The target is an FeS cluster biogenesis domain-containing protein.

Target sequence: MLTLTENATIAVKSLTEQVSTDTGGLRISEAVAPETGYALAIAGAPEPDDTVVESAGARVFVDRAASIALDDRVLDARVSDDGSVGFALAQQR

Starting minibinder sequence: SELRRRIRRLLEEARRELRRRARRDPYAREALRLFEEMFDFALEKLVEYGGDYRYALVYDERGRLAAVSLGGRDAEGMPVEVIFRKLRRENQ

Backbone model:
């Protein structure tokens, strides 16, 4: 299952708090062009087949295909001054 | 270290490309701003993971520059991706 660093947990909570405090999260899905990686977006709720990863109030929704590929990965993140985000998806160390 | 210098060169190449595009493209200018702010994050993570990487400019369906991606394989051959983008809500 995908795991979040402490920095990613903070970032996801910060990014999603304006959408919904109860159901909002970061959605990760396979991009249309897989060589360009994963698509990331803020969503108000998961899709029916999403895997939901929850950590300390941060919610990440991973579509079925991405969930398989990311099962052993870690999400790390850093928030910029204007609220934009850099994300890293890598093997658990 | 040699790894750190190699990765820094890669990031500098991406920055130069963004700077060239930013002269005429406001989306590239925005991407450049974020990339500059996140430069050390990218360097730190890719050095931590090790391995071999390349950058890509990612465009949305309207042809606008939407993200910069740094991807490749870590020292153990496992996929890695570091992405810089401004997130949008899916329901907009």
């Amino acid at each position: 299952m995908l795991t979040l660093t402490e920095n990613a947990t903070i970032a996801v909570k910060s990014l999603t708090e304006q959408v919904s405090t109860d159901t909002g999260g970061l959605r990760i899905s396979e991009a249309v062009a897989p060589e360009t990686g994963y698509a990331l977006a803020i969503a108000g709720a998961p899709e029916p087949d999403d895997t939901v990863v929850e950590s300390a109030g941060a919610r990440v929704f991973v579509d079925r295909a991405a969930s398989i590929a990311l099962d052993d990965r870690v999400l790390d993140a850093r928030v910029s001054d204007d609220g934009s985000v850099g994300f890293a998806l890598a093997q658990q160390r | 270290s040699e790894l750190r210098r190699r990765i820094r060169r890669l990031l500098e190449e991406a920055r130069r490309e963004l700077r060239r595009r930013a002269r005429r493209d406001p989306y590239a200018r925005e991407a450049l701003r974020l990339f500059e702010e996140m430069f050390d994050f990218a360097l730190e993570k890719l050095v931590e993971y090790g391995g071999d990487y390349r950058y890509a400019l990612v465009y949305d369906e309207r042809g606008r520059l939407a993200a910069v991606s740094l991807g490749g394989r870590d020292a153990e051959g496992m996929p890695v991706e570091v992405i810089f983008r401004k997130l949008r809500r899916e329901n907009q």

All structures and binding outcomes described here are computed rather than measured.

## Candidate 1: K45R+E81K

The starting design is the first template, the design each candidate is built on and compared with. Its helical K45 forms a salt bridge with target D76, while its strand residue E81 touches target G37, hydrogen-bonds to the Y38 backbone and pairs with the L89 backbone. It seems from the predictions that the K45R+E81K variant binds less strongly than the template. Its position on the target is uncertain; the charge reversal is a plausible cause but is not isolated.

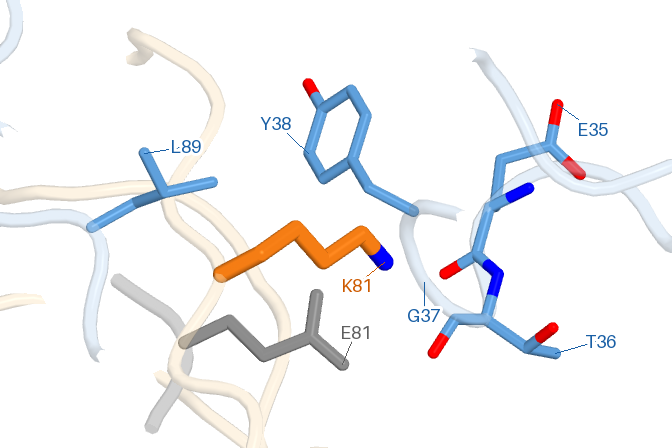
E81K near target G37, Y38 and L89, with the old side chain gray, the new one orange and target residues blue. The close-ups each come from a single predicted structure, whose polar contacts are dashed; a bond that most other predictions lack is treated as absent in the text.

## Candidate 2: E48N+E81F

Binder E48 has no consistent target contact, whereas E81 lies against target G37, Y38 and L89. Judged against the template, the E48N+E81F variant's predicted hold is looser. No reliable complex emerges, though suspicion falls on position 81, the one at the interface.

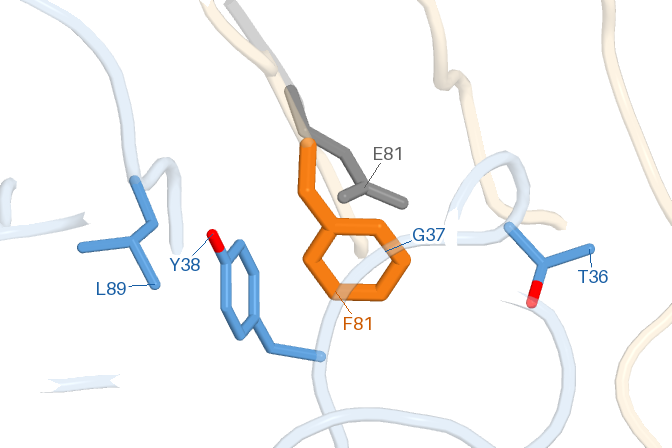
E81F beside target T36, G37, Y38 and L89.

## Candidate 3: F41Q+S69R

F41, in the binder's second helix, rests on target A77, R78, G86 and A88; S69, in its second strand, grazes target T36. Once F41Q+S69R is introduced, the design becomes a much weaker binder in the predictions. The new contacts are unresolved, but a polar amide probably covers these target strands poorly compared with an aromatic ring. S69R may also contribute.

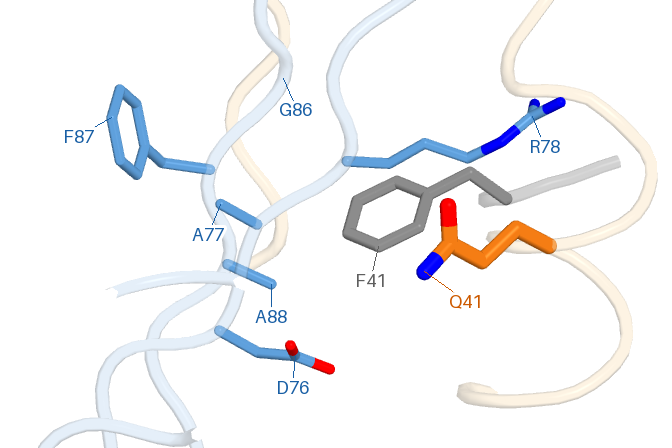
F41Q among target A77, R78, G86 and A88.

## Candidate 4: R33Q+F41L

Binder R33 forms a salt bridge with target D82, two helical turns from where F41 covers the target strands. It would seem that R33Q+F41L leaves predicted affinity far lower. The variant cannot be placed with confidence. Leucine is hydrophobic but lacks a flat ring, which may matter, as may the lost charge at position 33.

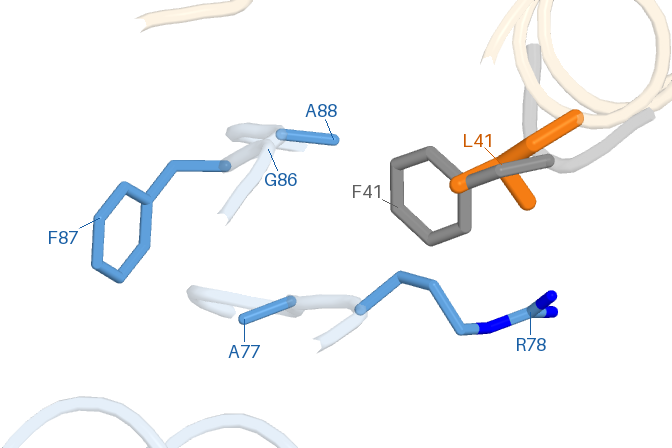
F41L among target A77, R78, G86 and A88.

## Candidate 5: M38E+F84Y

Binder M38 lies against target R78, V79, S80 and V85, and binder F84 against target G86. If we introduce M38E+F84Y, what we can expect is much looser binding. There is no dependable structure to explain this. Both substitutions add polarity where nonpolar side chains packed, so the cost of burying polar groups is a possible reason.

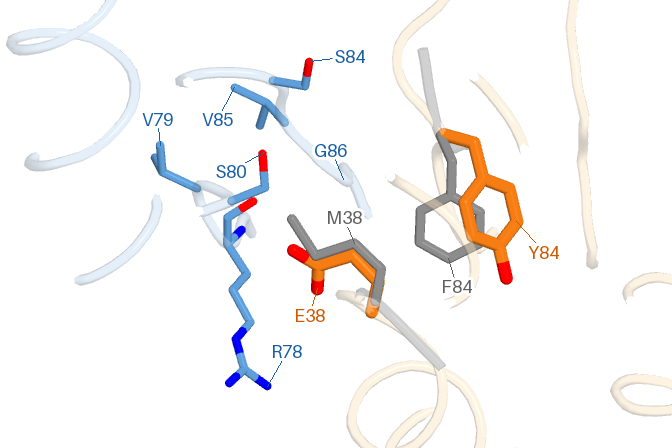
M38E+F84Y laid onto the template's pose, near target R78, S80, V85 and G86.

## Candidate 6: F41W

Here the binder's F41, which contacts target A77, R78, G86 and A88, is replaced on its own. It seems from the modelling that the F41W variant binds more strongly than the template, and it becomes the new template.

Tryptophan keeps target A77, R78 and G86 and exchanges A88 for F87. Because glycine has no side chain, target G86 probably offers a flat stretch of backbone that the broader indole ring covers well. The gain comes despite lost packing between binder K45 and target D76, and between binder R89 and target V19.

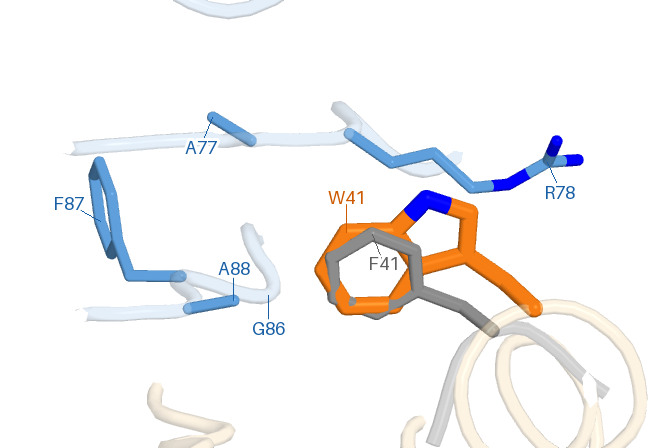
F41W with target A77, R78, G86, F87 and A88.

## Candidate 7: E37S+I83V

In the new template, E37 leans on target S80 and I83 pairs with the backbone of target F87. Judged against the template, the E37S+I83V variant's computed hold is looser. Binder S37 only brushes target S80, while V83 keeps the pairing and adds packing against target L40. Binder E81 also regains its bond to the target Y38 backbone. The shorter reach at position 37 may outweigh these gains, though the substitutions are not separated.

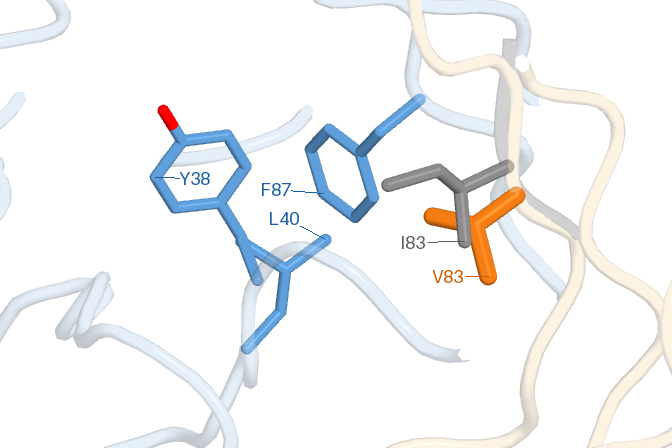
I83V near target Y38, L40 and F87.

## Candidate 8: W41I

Binder W41 spans target A77, R78, G86 and F87. Once W41I is introduced, the design is predicted to become a far weaker binder. No trustworthy binding mode is found. A compact, branched side chain presumably cannot supply the broad face of a ring.

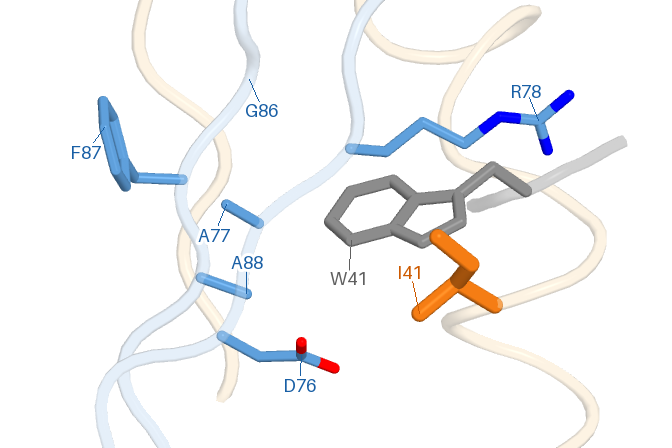
W41I beside target A77, R78, G86 and F87.

## Candidate 9: E81F

In this template, E81 engages the target through backbone pairing with L89. It would seem that E81F alone leaves modelled affinity lower. Phenylalanine keeps the pairing and settles against target G37 and Y38, while binder M78 loses contact with target Q91. Added packing does not ensure improvement: this site, beside target backbone groups, may prefer a side chain able to hydrogen-bond.

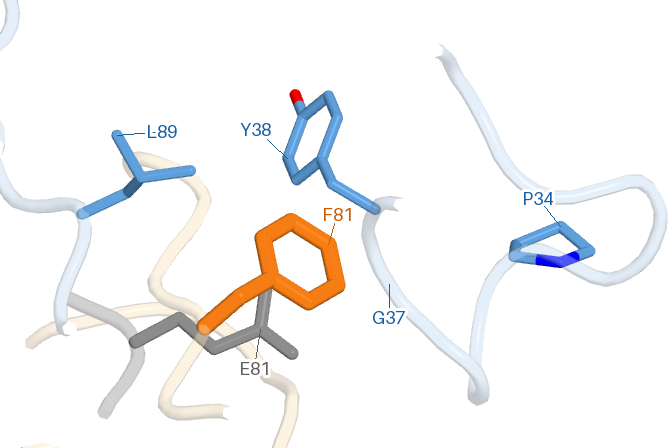
E81F with target P34, G37, Y38 and L89.

## Candidate 10: Y49L

Y49, further along the binder's second helix, covers target A88 and A90. If we introduce Y49L, the predictions show much looser binding. The resulting geometry is unclear, but these small alanines plausibly leave a shallow surface that a long, flat tyrosine fits better than leucine.

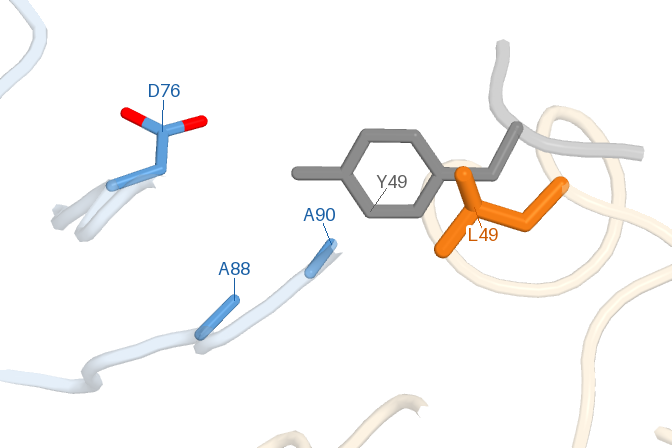
Y49L near target D76, A88 and A90.

## Candidate 11: P79L+V82M

In the binder's third strand, P79 touches target Q91 and V82 touches target A88. It seems that the P79L+V82M variant, as modelled, binds far less strongly than the template. No well-defined complex is available to explain why. Losing proline's rigidity and crowding the paired strands with methionine are both possibilities.

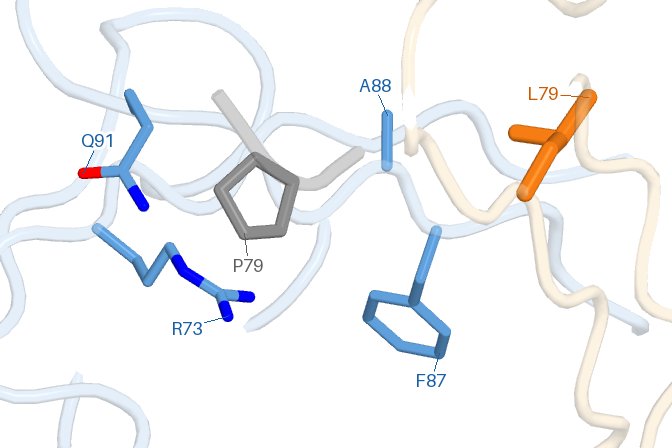
P79L laid onto the template's pose, with target R73, F87, A88 and Q91.

## Candidate 12: Y49T

This substitution puts a small polar residue in place of the binder tyrosine over target A88 and A90. Judged against the template, the Y49T variant's predicted hold is looser, though the drop is smaller than with leucine.

Threonine scarcely reaches target A90, and binder V80 loses that contact. Binder K45 now packs against target D76 and A88, and binder M78 moves from target Q91 to R73. Both replacements of Y49 suggest that the ring matters, and these rearrangements may partly compensate here.

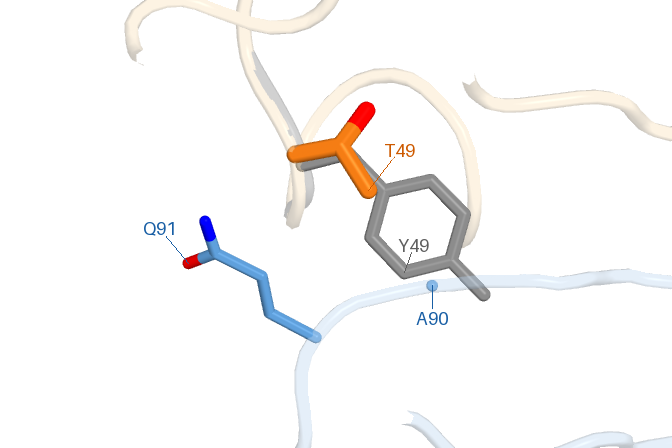
Y49T near target A90 and Q91, with the old binder laid onto the new pose.

## Candidate 13: P79A

Binder P79, which rests on target Q91, now changes alone. Once P79A is introduced, the design is expected to be a weaker binder. The alanine backbone hydrogen-bonds to target R73 and binder I83 gains contact with target L40, but binder F84 leaves target G86. Proline may help by holding the strand in shape, a reading also consistent with P79L+V82M.

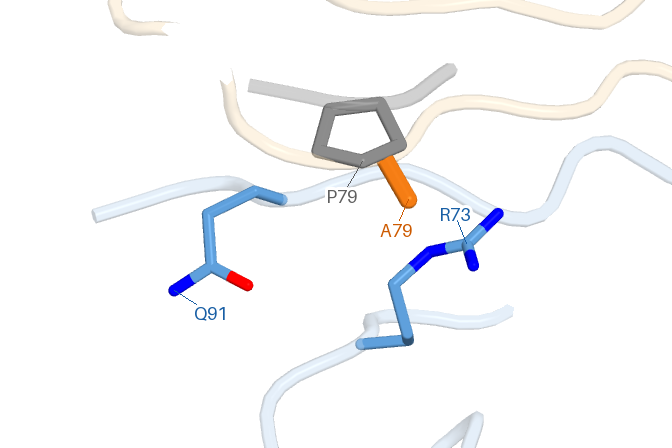
P79A beside target R73 and Q91.

## Candidate 14: W41M

Methionine replaces the binder tryptophan lying across target A77, R78, G86 and F87. It would seem that W41M leaves computed affinity far lower, and the variant has no clear placement. Every nonaromatic residue tried here accompanies a large decline, suggesting that ring shape matters beyond hydrophobicity.

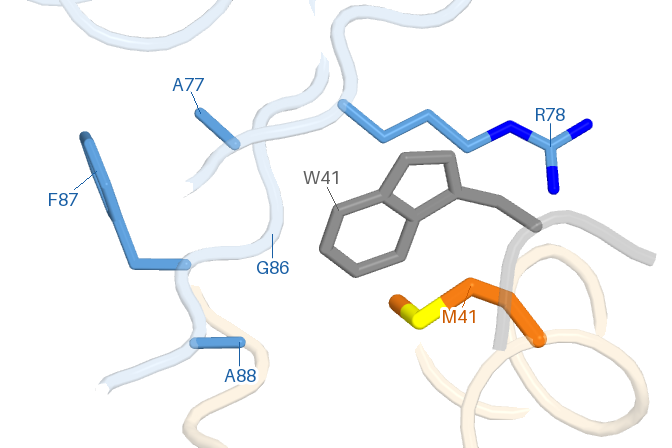
W41M among target A77, R78, G86 and F87.

## Candidate 15: M78N+F84L

In the binder's third strand, M78 contacts target Q91 and F84 contacts target G86. If we introduce M78N+F84L, the predictions show much tighter binding, and this variant, which retains W41, becomes the template.

Binder N78 still rests on target Q91, while L84 only skims target V85 and G86. These contacts do not explain the gain. Asparagine may suit its polar neighbour, or leucine may let the strands settle together, but neither substitution can be credited alone.

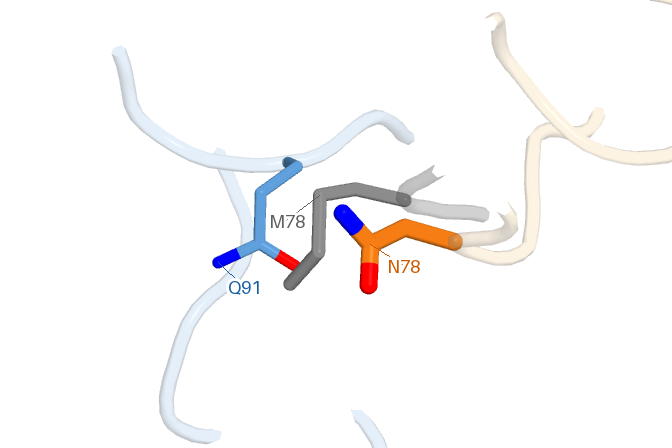
M78N next to target Q91.

## Candidate 16: E81Q+E90P

The template's E81 hydrogen-bonds to the backbones of target Y38 and L89. Its loop residue E90 forms a salt bridge with target R27, touches A41 and pairs with the I42 backbone, but sits near the like-charged target E47. It seems from the predictions that the E81Q+E90P variant binds about as strongly as the template, which is retained.

Binder Q81 keeps the pairing with target L89, touches G37 and bonds to the T36 backbone, whereas P90 makes no lasting contact. Binder V58 and R89 gain contacts with target T36 and Q18, respectively. These gains, with relief from charge repulsion, may offset what E90 provided.

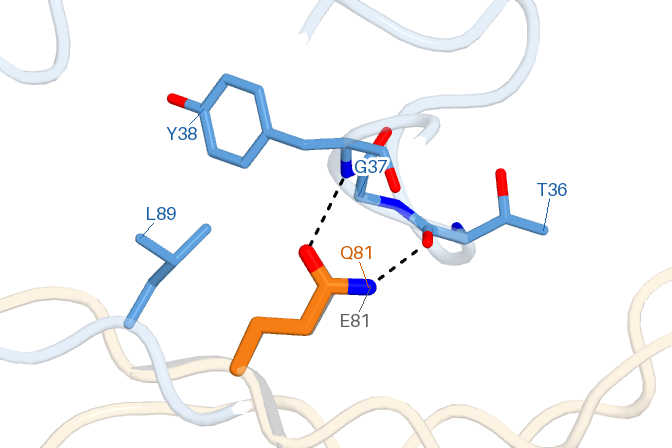
E81Q with target T36, G37, Y38 and L89.

## Candidate 17: M38G

Binder M38 now lies against target R78 and V85. Judged against the template, the M38G variant's modelled hold is looser. Glycine makes only marginal contact with target R78, although binder E90 adds packing against target R27. Removing the side chain probably leaves a gap and may also destabilize the helix.

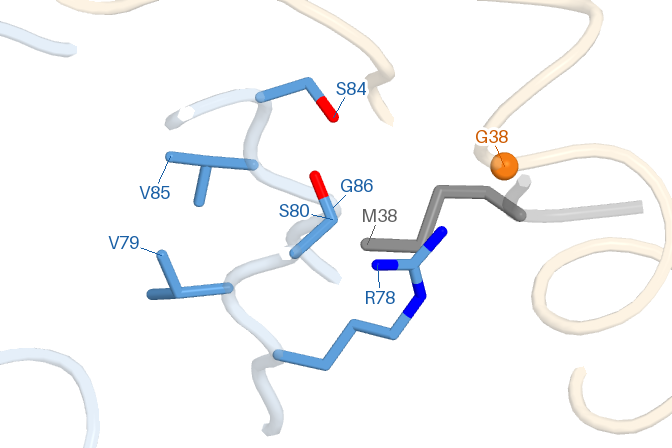
M38G near target R78, S80, S84 and V85.

## Candidate 18: L34A+R85A

The binder's helical L34 touches target S84, and its strand residue R85 pairs with the backbone of target V85. Once L34A+R85A is introduced, the design is predicted to become a tighter binder, and both substitutions are kept.

Binder A34 hardly meets target S84, and A85 preserves the pairing. Binder K86 gains a hydrogen bond to the target D82 backbone and packing against target G83, while binder L87 loses target L15. Smaller side chains may let the binder approach this target turn more closely, though their separate roles are unknown.

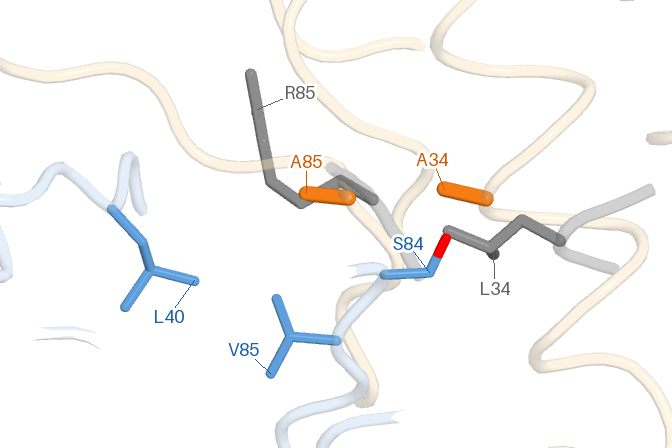
L34A+R85A with target L40, S84 and V85.

## What the predictions favor

The best design overall is candidate 18, which carries L34A+F41W+M78N+F84L+R85A and is predicted to bind far more strongly than the start, with a confidently modelled interface.

Final sequence: SELRRRIRRLLEEARRELRRRARRDPYAREALRAFEEMFDWALEKLVEYGGDYRYALVYDERGRLAAVSLGGRDAEGNPVEVILAKLRRENQ

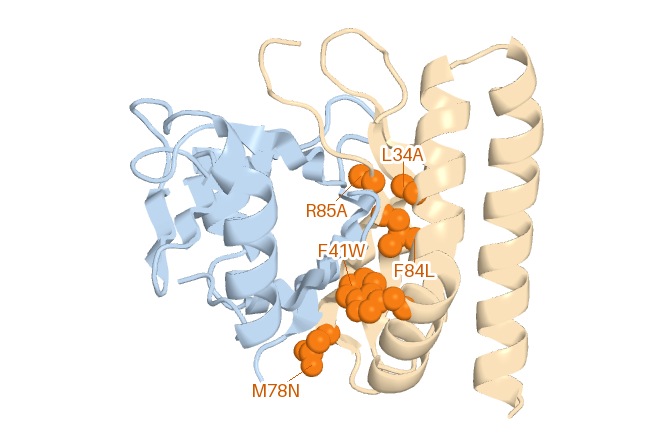
The whole final complex, with the target pale blue, the binder pale orange and side chains that differ from the start as orange spheres.

The predictions favor a helix that lays aromatic rings over the target's small strand residues. Binder position 41 does best with tryptophan, over target A77, R78, G86 and F87, and position 49 with tyrosine, over target A88 and A90. Nonaromatic replacements are disfavored at both. Methionine is preferred to glycine at position 38, and probably to glutamate.

Alongside the helix, binder positions 81, 83 and 85 pair with the backbones of target L89, F87 and V85. Position 81 favors glutamate and appears to tolerate glutamine, whereas phenylalanine and possibly lysine are best avoided. Proline is preferred at 79. N78 with L84, and A34 with A85, are favored as pairs, so added bulk is not a general route to higher predicted affinity.

At the margins, binder L87 sits among target L40, I42, V85 and F87. Salt bridges join binder K45 to target D76, binder D74 and E76 to target R93, and binder E90 to target R27. None of these is tested alone, and E90 can be replaced alongside E81Q without predicted loss, so they are less firmly supported than the aromatic rings at 41 and 49.